Interviewer: The target is an N-acetyltransferase from Vibrio.

Target sequence: MEYIQNYVPSKVAHWSKGYGTFIVALKSKPSQKIGYAGVELVPDSSFSDIRYALLPQYQGKGYAFEASKAVLNFTLESGFVSEVYGVAVIENLASEKLLRKLGMQESAERLYDSDDLVTLSAQTRI

Starting binder: GVVLEPSEENALEPLKTFLRTLGVDNPEEAATDPKVFDEAMEEVKKDYKKDKKKFQGMNLPPEILKFLKQ

Backbone model:
């Protein structure tokens, strides 16, 4: 439980690296926060991966893709990260589909100690 | 469309938003009281075990998923 309690405060602190997690809000009503999307360093590694979640009523509308695309571009353009990973549980076909739509390609890298994951990545290729 | 706001200076809104995405009904209390937070996350774990498909619209860190699967 202690890791989970520190999960969000660590997201705020992560911005000292020059990239991190954004709050996603509606453009038409910026006071309406609908979720988050971001890229963060996996602890004790050199890998950074993309993560996102939206409130259920805002899913299936293209918002997660829009947010994740902007996050991916921001992070790769920042100069602090040359490769962004995306990791999905094999059963989570929606997440894998989104990662592929972002233009990510399959990677053999192992970011997490679990066997039920698919890993993709995108690089700065100027 | 959407706009993106960096979570640079205030952990409270990002934490409440995180809790809301997981279906927590009392995000303000859970975000400010560690005991309420722990209780809320145990309820999220129960929801996950009942209906994993509810969470498939998300890309959660595997460490969070590991907690939910316990």
């Amino acid at each position: 439980m202690e890791y989970i309690q520190n999960y969000v405060p660590s997201k705020v602190a992560h911005w000292s690296k020059g990239y991190g997690t954004f709050i996603v809000a509606l453009k038409s009503k910026p006071s309406q926060k609908i979720g988050y999307a971001g890229v963060e360093l996996v602890p004790d590694s050199s890998f950074s991966d993309i993560r996102y979640a939206l409130l259920p009523q805002y899913q299936g509308k293209g918002y997660a893709f829009e947010a994740s695309k902007a996050v991916l571009n921001f992070t790769l353009e920042s100069g602090f990260v040359s490769e962004v990973y995306g990791v999905a549980v094999i059963e989570n076909l929606a997440s894998e589909k989104l990662l592929r739509k972002l233009g990510m390609q399959e990677s053999a890298e192992r970011l997490y100690d679990s066997d039920d994951l698919v890993t993709l990545s995108a690089q700065t290729r100027i | 469309g959407v706009v993106l706001e960096p979570s640079e200076e205030n952990a409270l809104e990002p934490l409440k938003t995180f809790l809301r995405t997981l279906g927590v009904d009392n995000p303000e209390e859970a975000a400010t009281d560690p005991k309420v937070f722990d209780e809320a996350m145990e309820e999220v774990k129960k929801d996950y075990k009942k209906d994993k498909k509810k969470f498939q619209g998300m890309n959660l860190p595997p460490e969070i998923l590991k907690f939910l699967k316990q």

Designer: Structures and outcomes here are all model predictions, so experiments might show something different.

Interviewer: True or false: changing the binder with Leu15→Val and Ile64→Val would improve on the start.

Designer: False, a tie is predicted, so the start remains the best design so far. In the binder's first helix, Val15 keeps the contact with target Val8. In its last helix, the shorter Val64 holds target Tyr7 but loses Ile4, apparently at little cost.

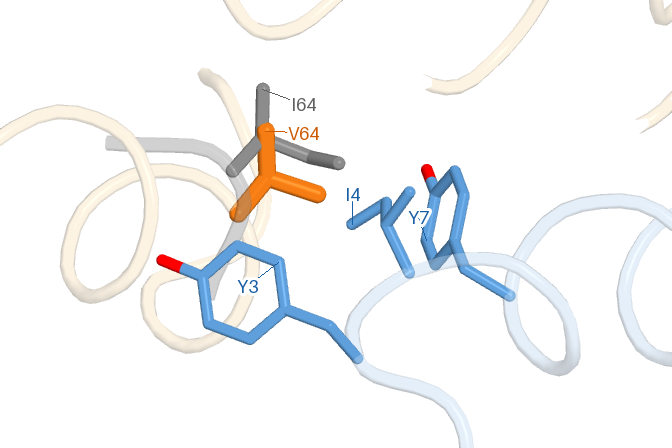
Ile64→Val, with the old side chain in gray, the new one in orange, and target Tyr3, Ile4 and Tyr7 in blue. Throughout, dashed lines are the polar contacts of just the one model drawn; some don't hold up in repeat predictions, and the text doesn't count them.

Interviewer: What is the expected outcome of Val2→Ile with Pro34→Glu?

Designer: Likely comparable binding, so neither stays. On the binder's strand, Ile2 repeats valine's contacts with target Val24, Tyr63, Glu66 and Ala67. Glu34, in the third helix, leans more fully on target Gln5, without evident benefit.

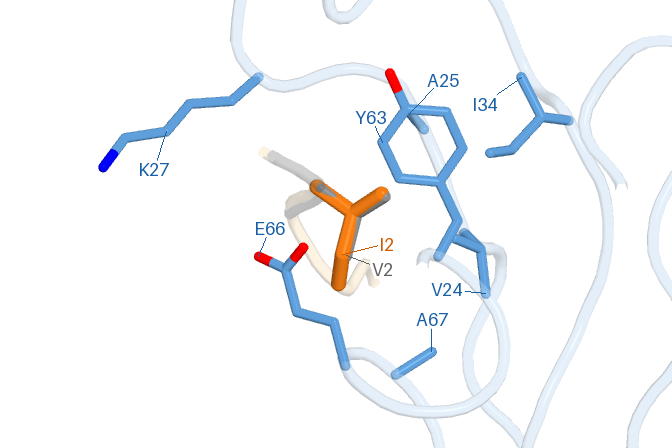
Val2→Ile beside target Val24, Tyr63, Glu66 and Ala67.

Interviewer: Would Glu5→Leu with Lys69→Glu bind more or less avidly?

Designer: About equally, by prediction, and both are dropped. Leu5 trades a salt bridge with target Lys33 for nonpolar contact with Ile23 and Ala25, while keeping its backbone bond to Ile23. Near the binder's end, Glu69 loses the salt bridge to target Asp116. Neither charge pair seems essential.

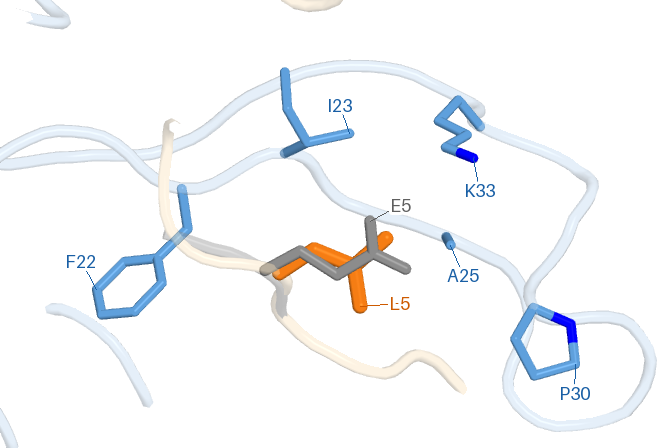
Glu5→Leu near target Ile23, Ala25 and Lys33.

Interviewer: True or false: Leu15→Met with Thr21→Phe would outperform the best design so far.

Designer: False, it is predicted to do far worse and is discarded. No reliable bound arrangement emerges, so there are no new contacts to read. Binder Thr21 normally nestles against target Tyr36, Ala53 and Leu54. A phenyl ring may be too large there, though Met15 could also be responsible.

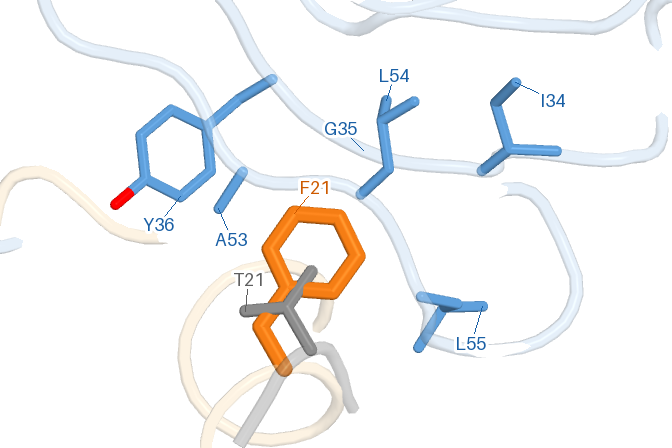
Thr21→Phe with target Tyr36, Ala53 and Leu54.

Interviewer: What do you expect from Thr21→Val with Phe67→Met?

Designer: Likely similar binding, so nothing carries forward. Valine, close to threonine in size, keeps target Ala53 and Leu54 but loses Tyr36. Met67, in the last helix, retains target Ile4 and lets go of Met1. The tie fits the idea that binder position 21 accepts a small side chain, polar or not.

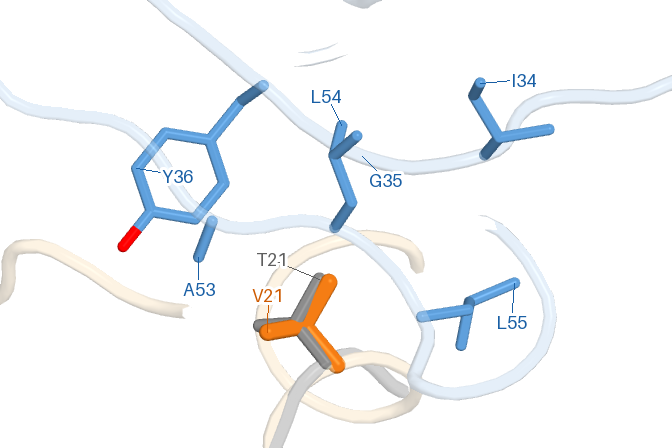
Thr21→Val beside target Tyr36, Ala53 and Leu54.

Interviewer: Is binding stronger or weaker with Glu5→Lys and Leu60→Phe?

Designer: Much the same in the model, so we keep neither. Reversing the charge removes the bridge to target Lys33, but the backbone bond to Ile23 survives, suggesting that strand pairing matters more. In the binder's long loop, Phe60 only grazes the target, as leucine does.

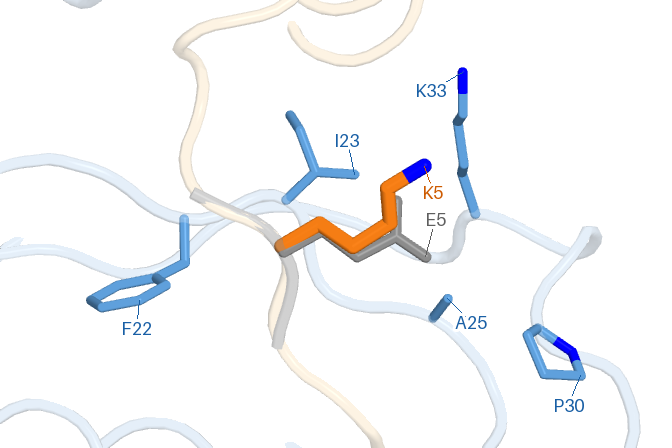
Glu5→Lys near target Ile23 and Lys33.

Interviewer: True or false: Glu8→Gly with Phe18→Glu would beat the best design so far.

Designer: True, by a large predicted margin, and both are carried forward. In the first helix, Phe18 rests against target Tyr7, Val8 and Tyr36. Glu18 keeps Tyr36 and hydrogen-bonds to Tyr3 and Tyr7, whose hydroxyls make good partners for a carboxylate. Gly8, in a loop, largely gives up contact with target Trp15, while binder Leu15 shifts from target Val8 to Ile4 and Tyr7. The new bonds are a plausible cause, but glycine's flexibility may contribute.

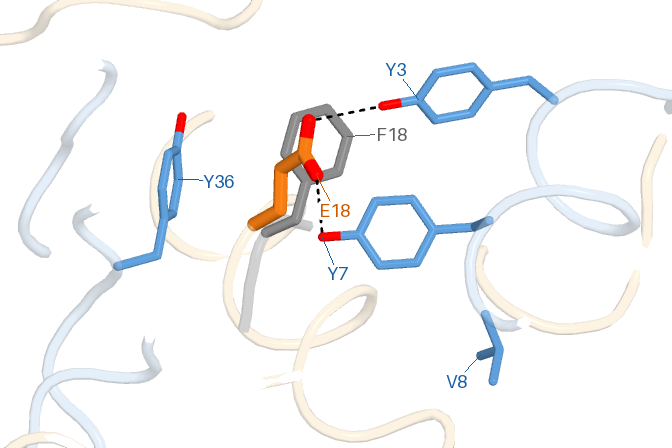
Phe18→Glu among target Tyr3, Tyr7, Val8 and Tyr36.

Interviewer: What is the forecast for Val3→Ile with Ala31→Gln?

Designer: Likely impaired binding, so both are set aside. On the strand, Ile3 adds target Pro30 to its contacts with Ala25 and Lys27. Gln31, in the second helix, loses alanine's faint touch on target Ile4. Binder Leu15 and Pro34 also leave Ile4, and Glu18 loses its bond to target Tyr3, which may outweigh the gain.

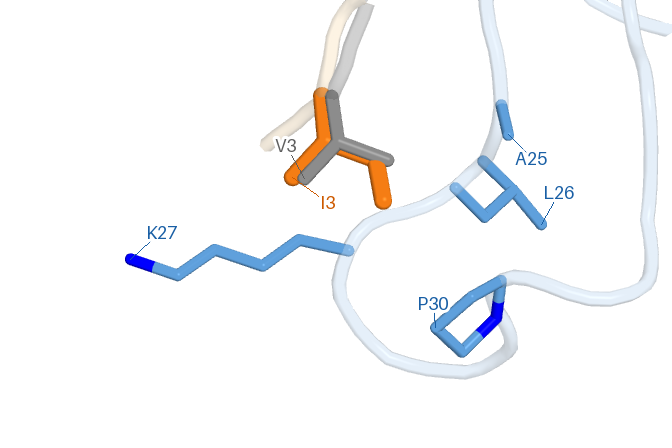
Val3→Ile beside target Ala25, Lys27 and Pro30.

Interviewer: Would Glu9→Lys with Asn59→Glu bind more or less avidly?

Designer: Far less avidly, the model predicts, so neither is kept. Loop residue Asn59 bonds to the backbones of target Tyr52 and Val87. The longer, charged Glu59 hydrogen-bonds to Tyr52, Asn92 and Ser95 but loses that backbone anchoring, and binder Thr21 leaves its site. That rearrangement may explain the drop, though Lys9, which has no stable target contact, cannot be cleared.

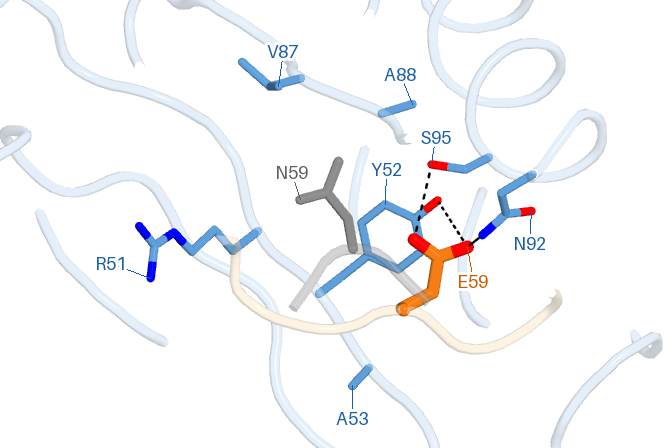
Asn59→Glu near target Tyr52, Val87, Asn92 and Ser95.

Interviewer: True or false: Asn10→Ile with Tyr48→Phe would come out ahead.

Designer: False, predicted binding is far worse, and both are dropped. Loop position 10 only brushes target Val8 either way, and position 48, in the third helix, loses a marginal contact with target Val89. The contacts don't explain so large a fall.

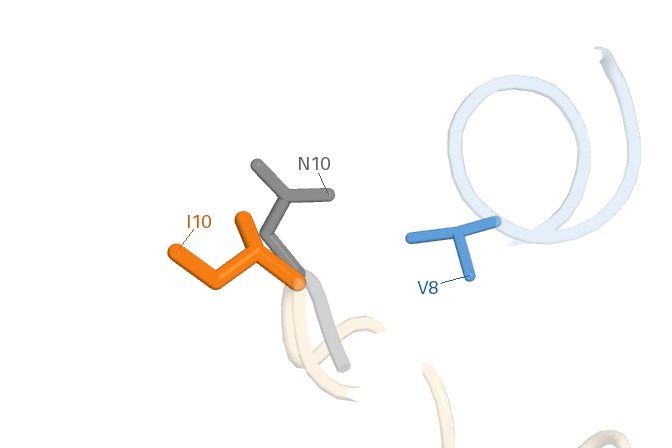
Asn10→Ile near target Val8.

Interviewer: What outcome is expected for Pro6→Asp with Met58→Ile?

Designer: Likely a severe loss of binding, so neither stays. In the long loop, Ile58 preserves the contacts with target Ala53 and Asn92. At the strand's end, Asp6 largely loses proline's fit against target Trp15 and Phe22, and binder Ser7 loses its bonds to target Thr21. A charge probably suits that aromatic patch poorly, although the change is not isolated.

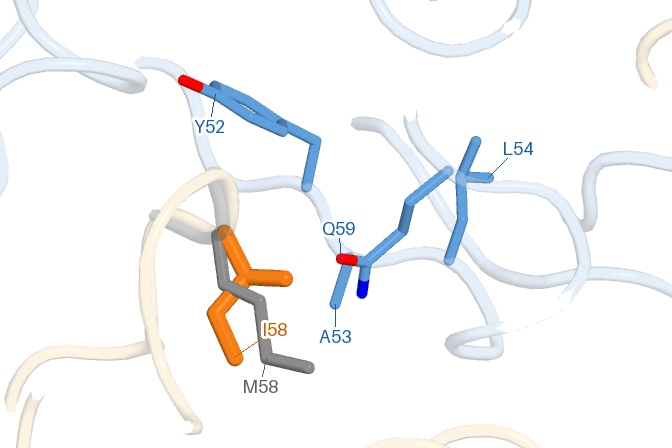
Met58→Ile beside target Tyr52, Ala53 and Leu54.

Interviewer: Does Leu4→Phe with Gln56→Asp tighten or loosen binding?

Designer: Neither, by prediction, so the best design so far stands. On the strand, Phe4 keeps target Phe22, Val24 and Ala67 and reaches Ala70. In the long loop, Asp56 stays against target Asn92 but loses glutamine's bonds to the backbones of Glu91, Leu93 and Ala94. The effects may cancel, or both may be small.

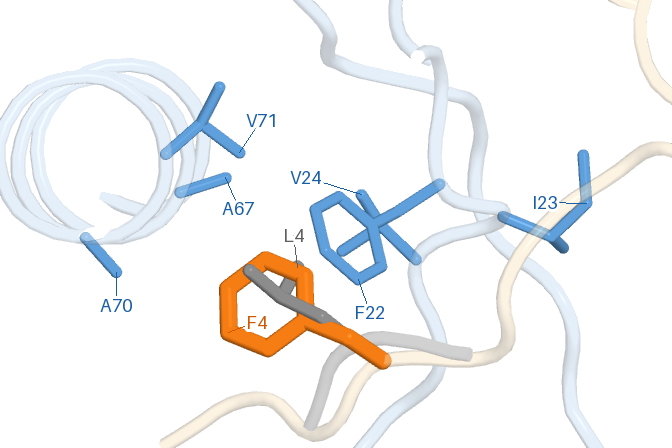
Leu4→Phe against target Phe22, Val24, Ala67 and Ala70.

Interviewer: True or false: Glu5→Gln with Gln56→Ile would bind better.

Designer: False, it is expected to bind far worse and is discarded. Gln5 replaces the salt bridge with hydrogen bonds to target Lys33 and Pro30. Ile56 loses the bonds to the target's backbone and most contact with Asn92, while binder Leu4, Pro6 and Ser7 also shed contacts. Since earlier variants tolerate other residues at position 5 and aspartate at 56, I suspect the branched, nonpolar Ile56, without proof.

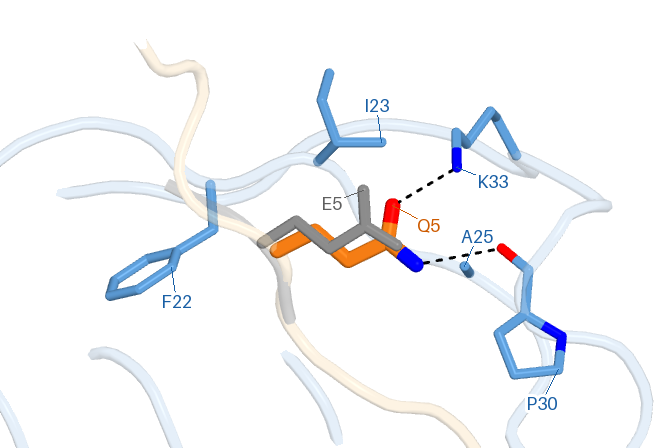
Glu5→Gln near target Ile23, Pro30 and Lys33.

Interviewer: What is the prediction for Gly1→Gln with Pro14→Leu?

Designer: Likely much improved binding, making this the best design so far. Gln1 keeps its backbone bond to target Lys27 and adds one to Glu66. In the first helix, Pro14 touches target Tyr7 and Ile23, and Leu14 extends that to Lys11, Thr21 and Tyr36. Leucine plausibly fills the space between the target's helix and sheet, and it generally favors helices, but either change could drive the gain.

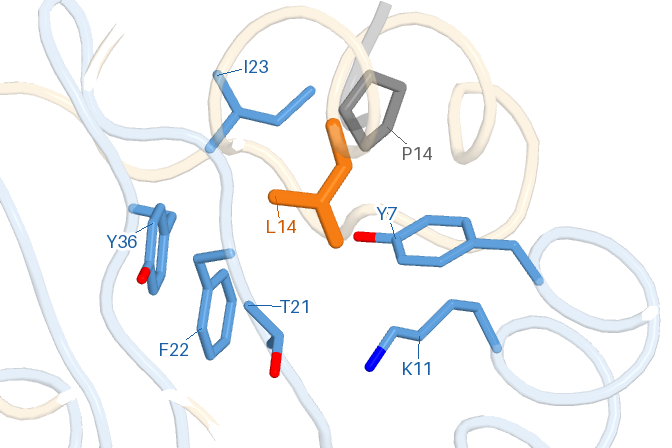
Pro14→Leu among target Tyr7, Lys11, Thr21, Ile23 and Tyr36.

Interviewer: Would Phe37→Lys with Ile64→Phe bind more or less avidly?

Designer: Less avidly in the model, so both are left out. In the third helix, Phe37 covers target Met1, Tyr3 and Ile4, whereas Lys37 keeps only Ile4. Phe64 adds target Ile4 to its Tyr3 contact, but binder Leu14 loses target Tyr7. A charged side chain is probably a poor cover for this greasy patch, though the bulkier Phe64 may share the blame.

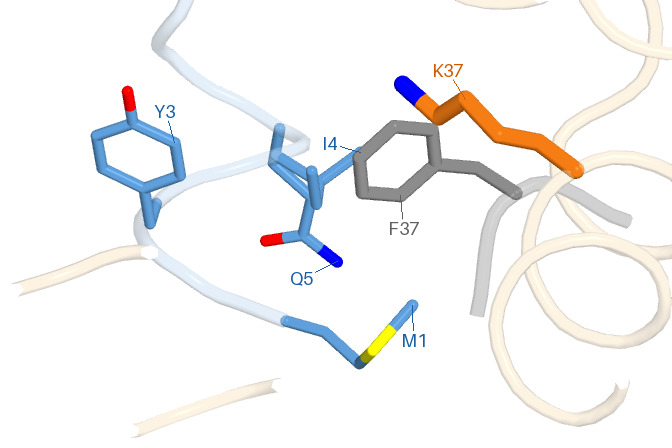
Phe37→Lys beside target Met1, Tyr3 and Ile4.

Interviewer: True or false: Thr17→Val with Pro62→Tyr would surpass the best design so far.

Designer: True, it is predicted to bind better, and both stay. In the first helix, Val17 keeps target Gly35 and adds Lys33, perhaps because a methyl suits lysine's hydrocarbon stem better than a hydroxyl does. In the last helix, Tyr62 keeps target Tyr112 and gives up Arg51, which binder Pro61 picks up. Their separate shares are unknown.

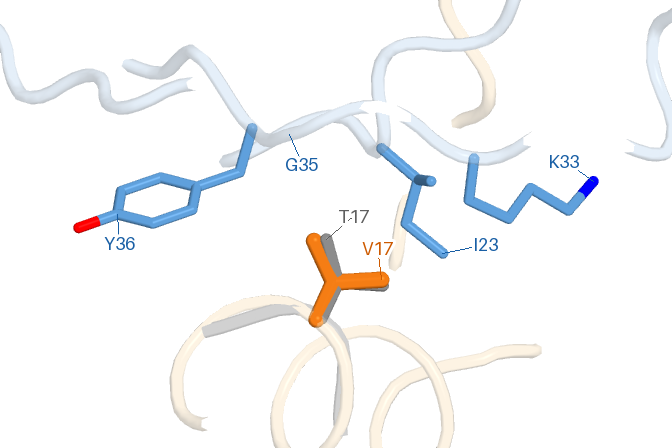
Thr17→Val near target Ile23, Lys33 and Gly35.

Interviewer: Which design is best overall?

Designer: That last variant, which is predicted to bind far better than the start, with a confidently modelled interface. It carries Gly1→Gln, Glu8→Gly, Pro14→Leu, Thr17→Val, Phe18→Glu and Pro62→Tyr.

Final binder: QVVLEPSGENALELLKVELRTLGVDNPEEAATDPKVFDEAMEEVKKDYKKDKKKFQGMNLPYEILKFLKQ

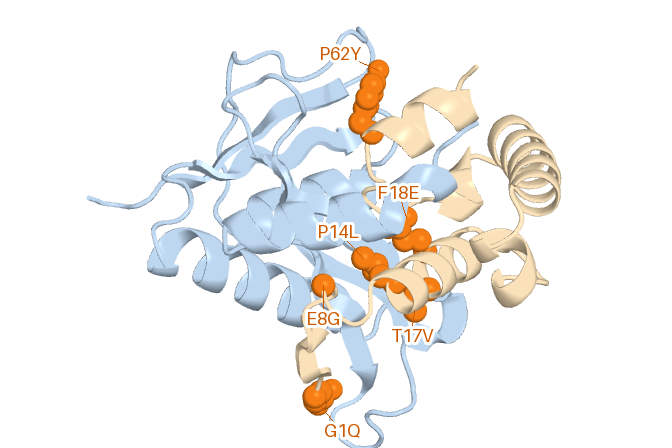
The final complex, with the target in pale blue, the binder in pale orange and side chains that differ from the start as orange spheres.

Interviewer: What does this target want from a binder?

Designer: The predictions favor an opening strand that pairs with the target's sheet, with nonpolar side chains at binder positions 2 to 4 and Pro6 against target Trp15 and Phe22. Position 5 looks permissive. On the first helix, they favor Leu14 and Val17 for nonpolar contact, Glu18 to bond with target Tyr3 and Tyr7, and a small residue at 21. They also favor Phe37 over the target's amino-terminal residues, polar loop residues at 56 and 59, with asparagine anchoring the latter, and Tyr62 against target Tyr112.

Because the changes come in pairs, the cautions are inferences too. The predictions lean against charges at binder positions 6, 37 and 59, a large ring at 21 and isoleucine at 56. They also discourage combining Asn10→Ile with Tyr48→Phe, even though those positions hardly meet the target.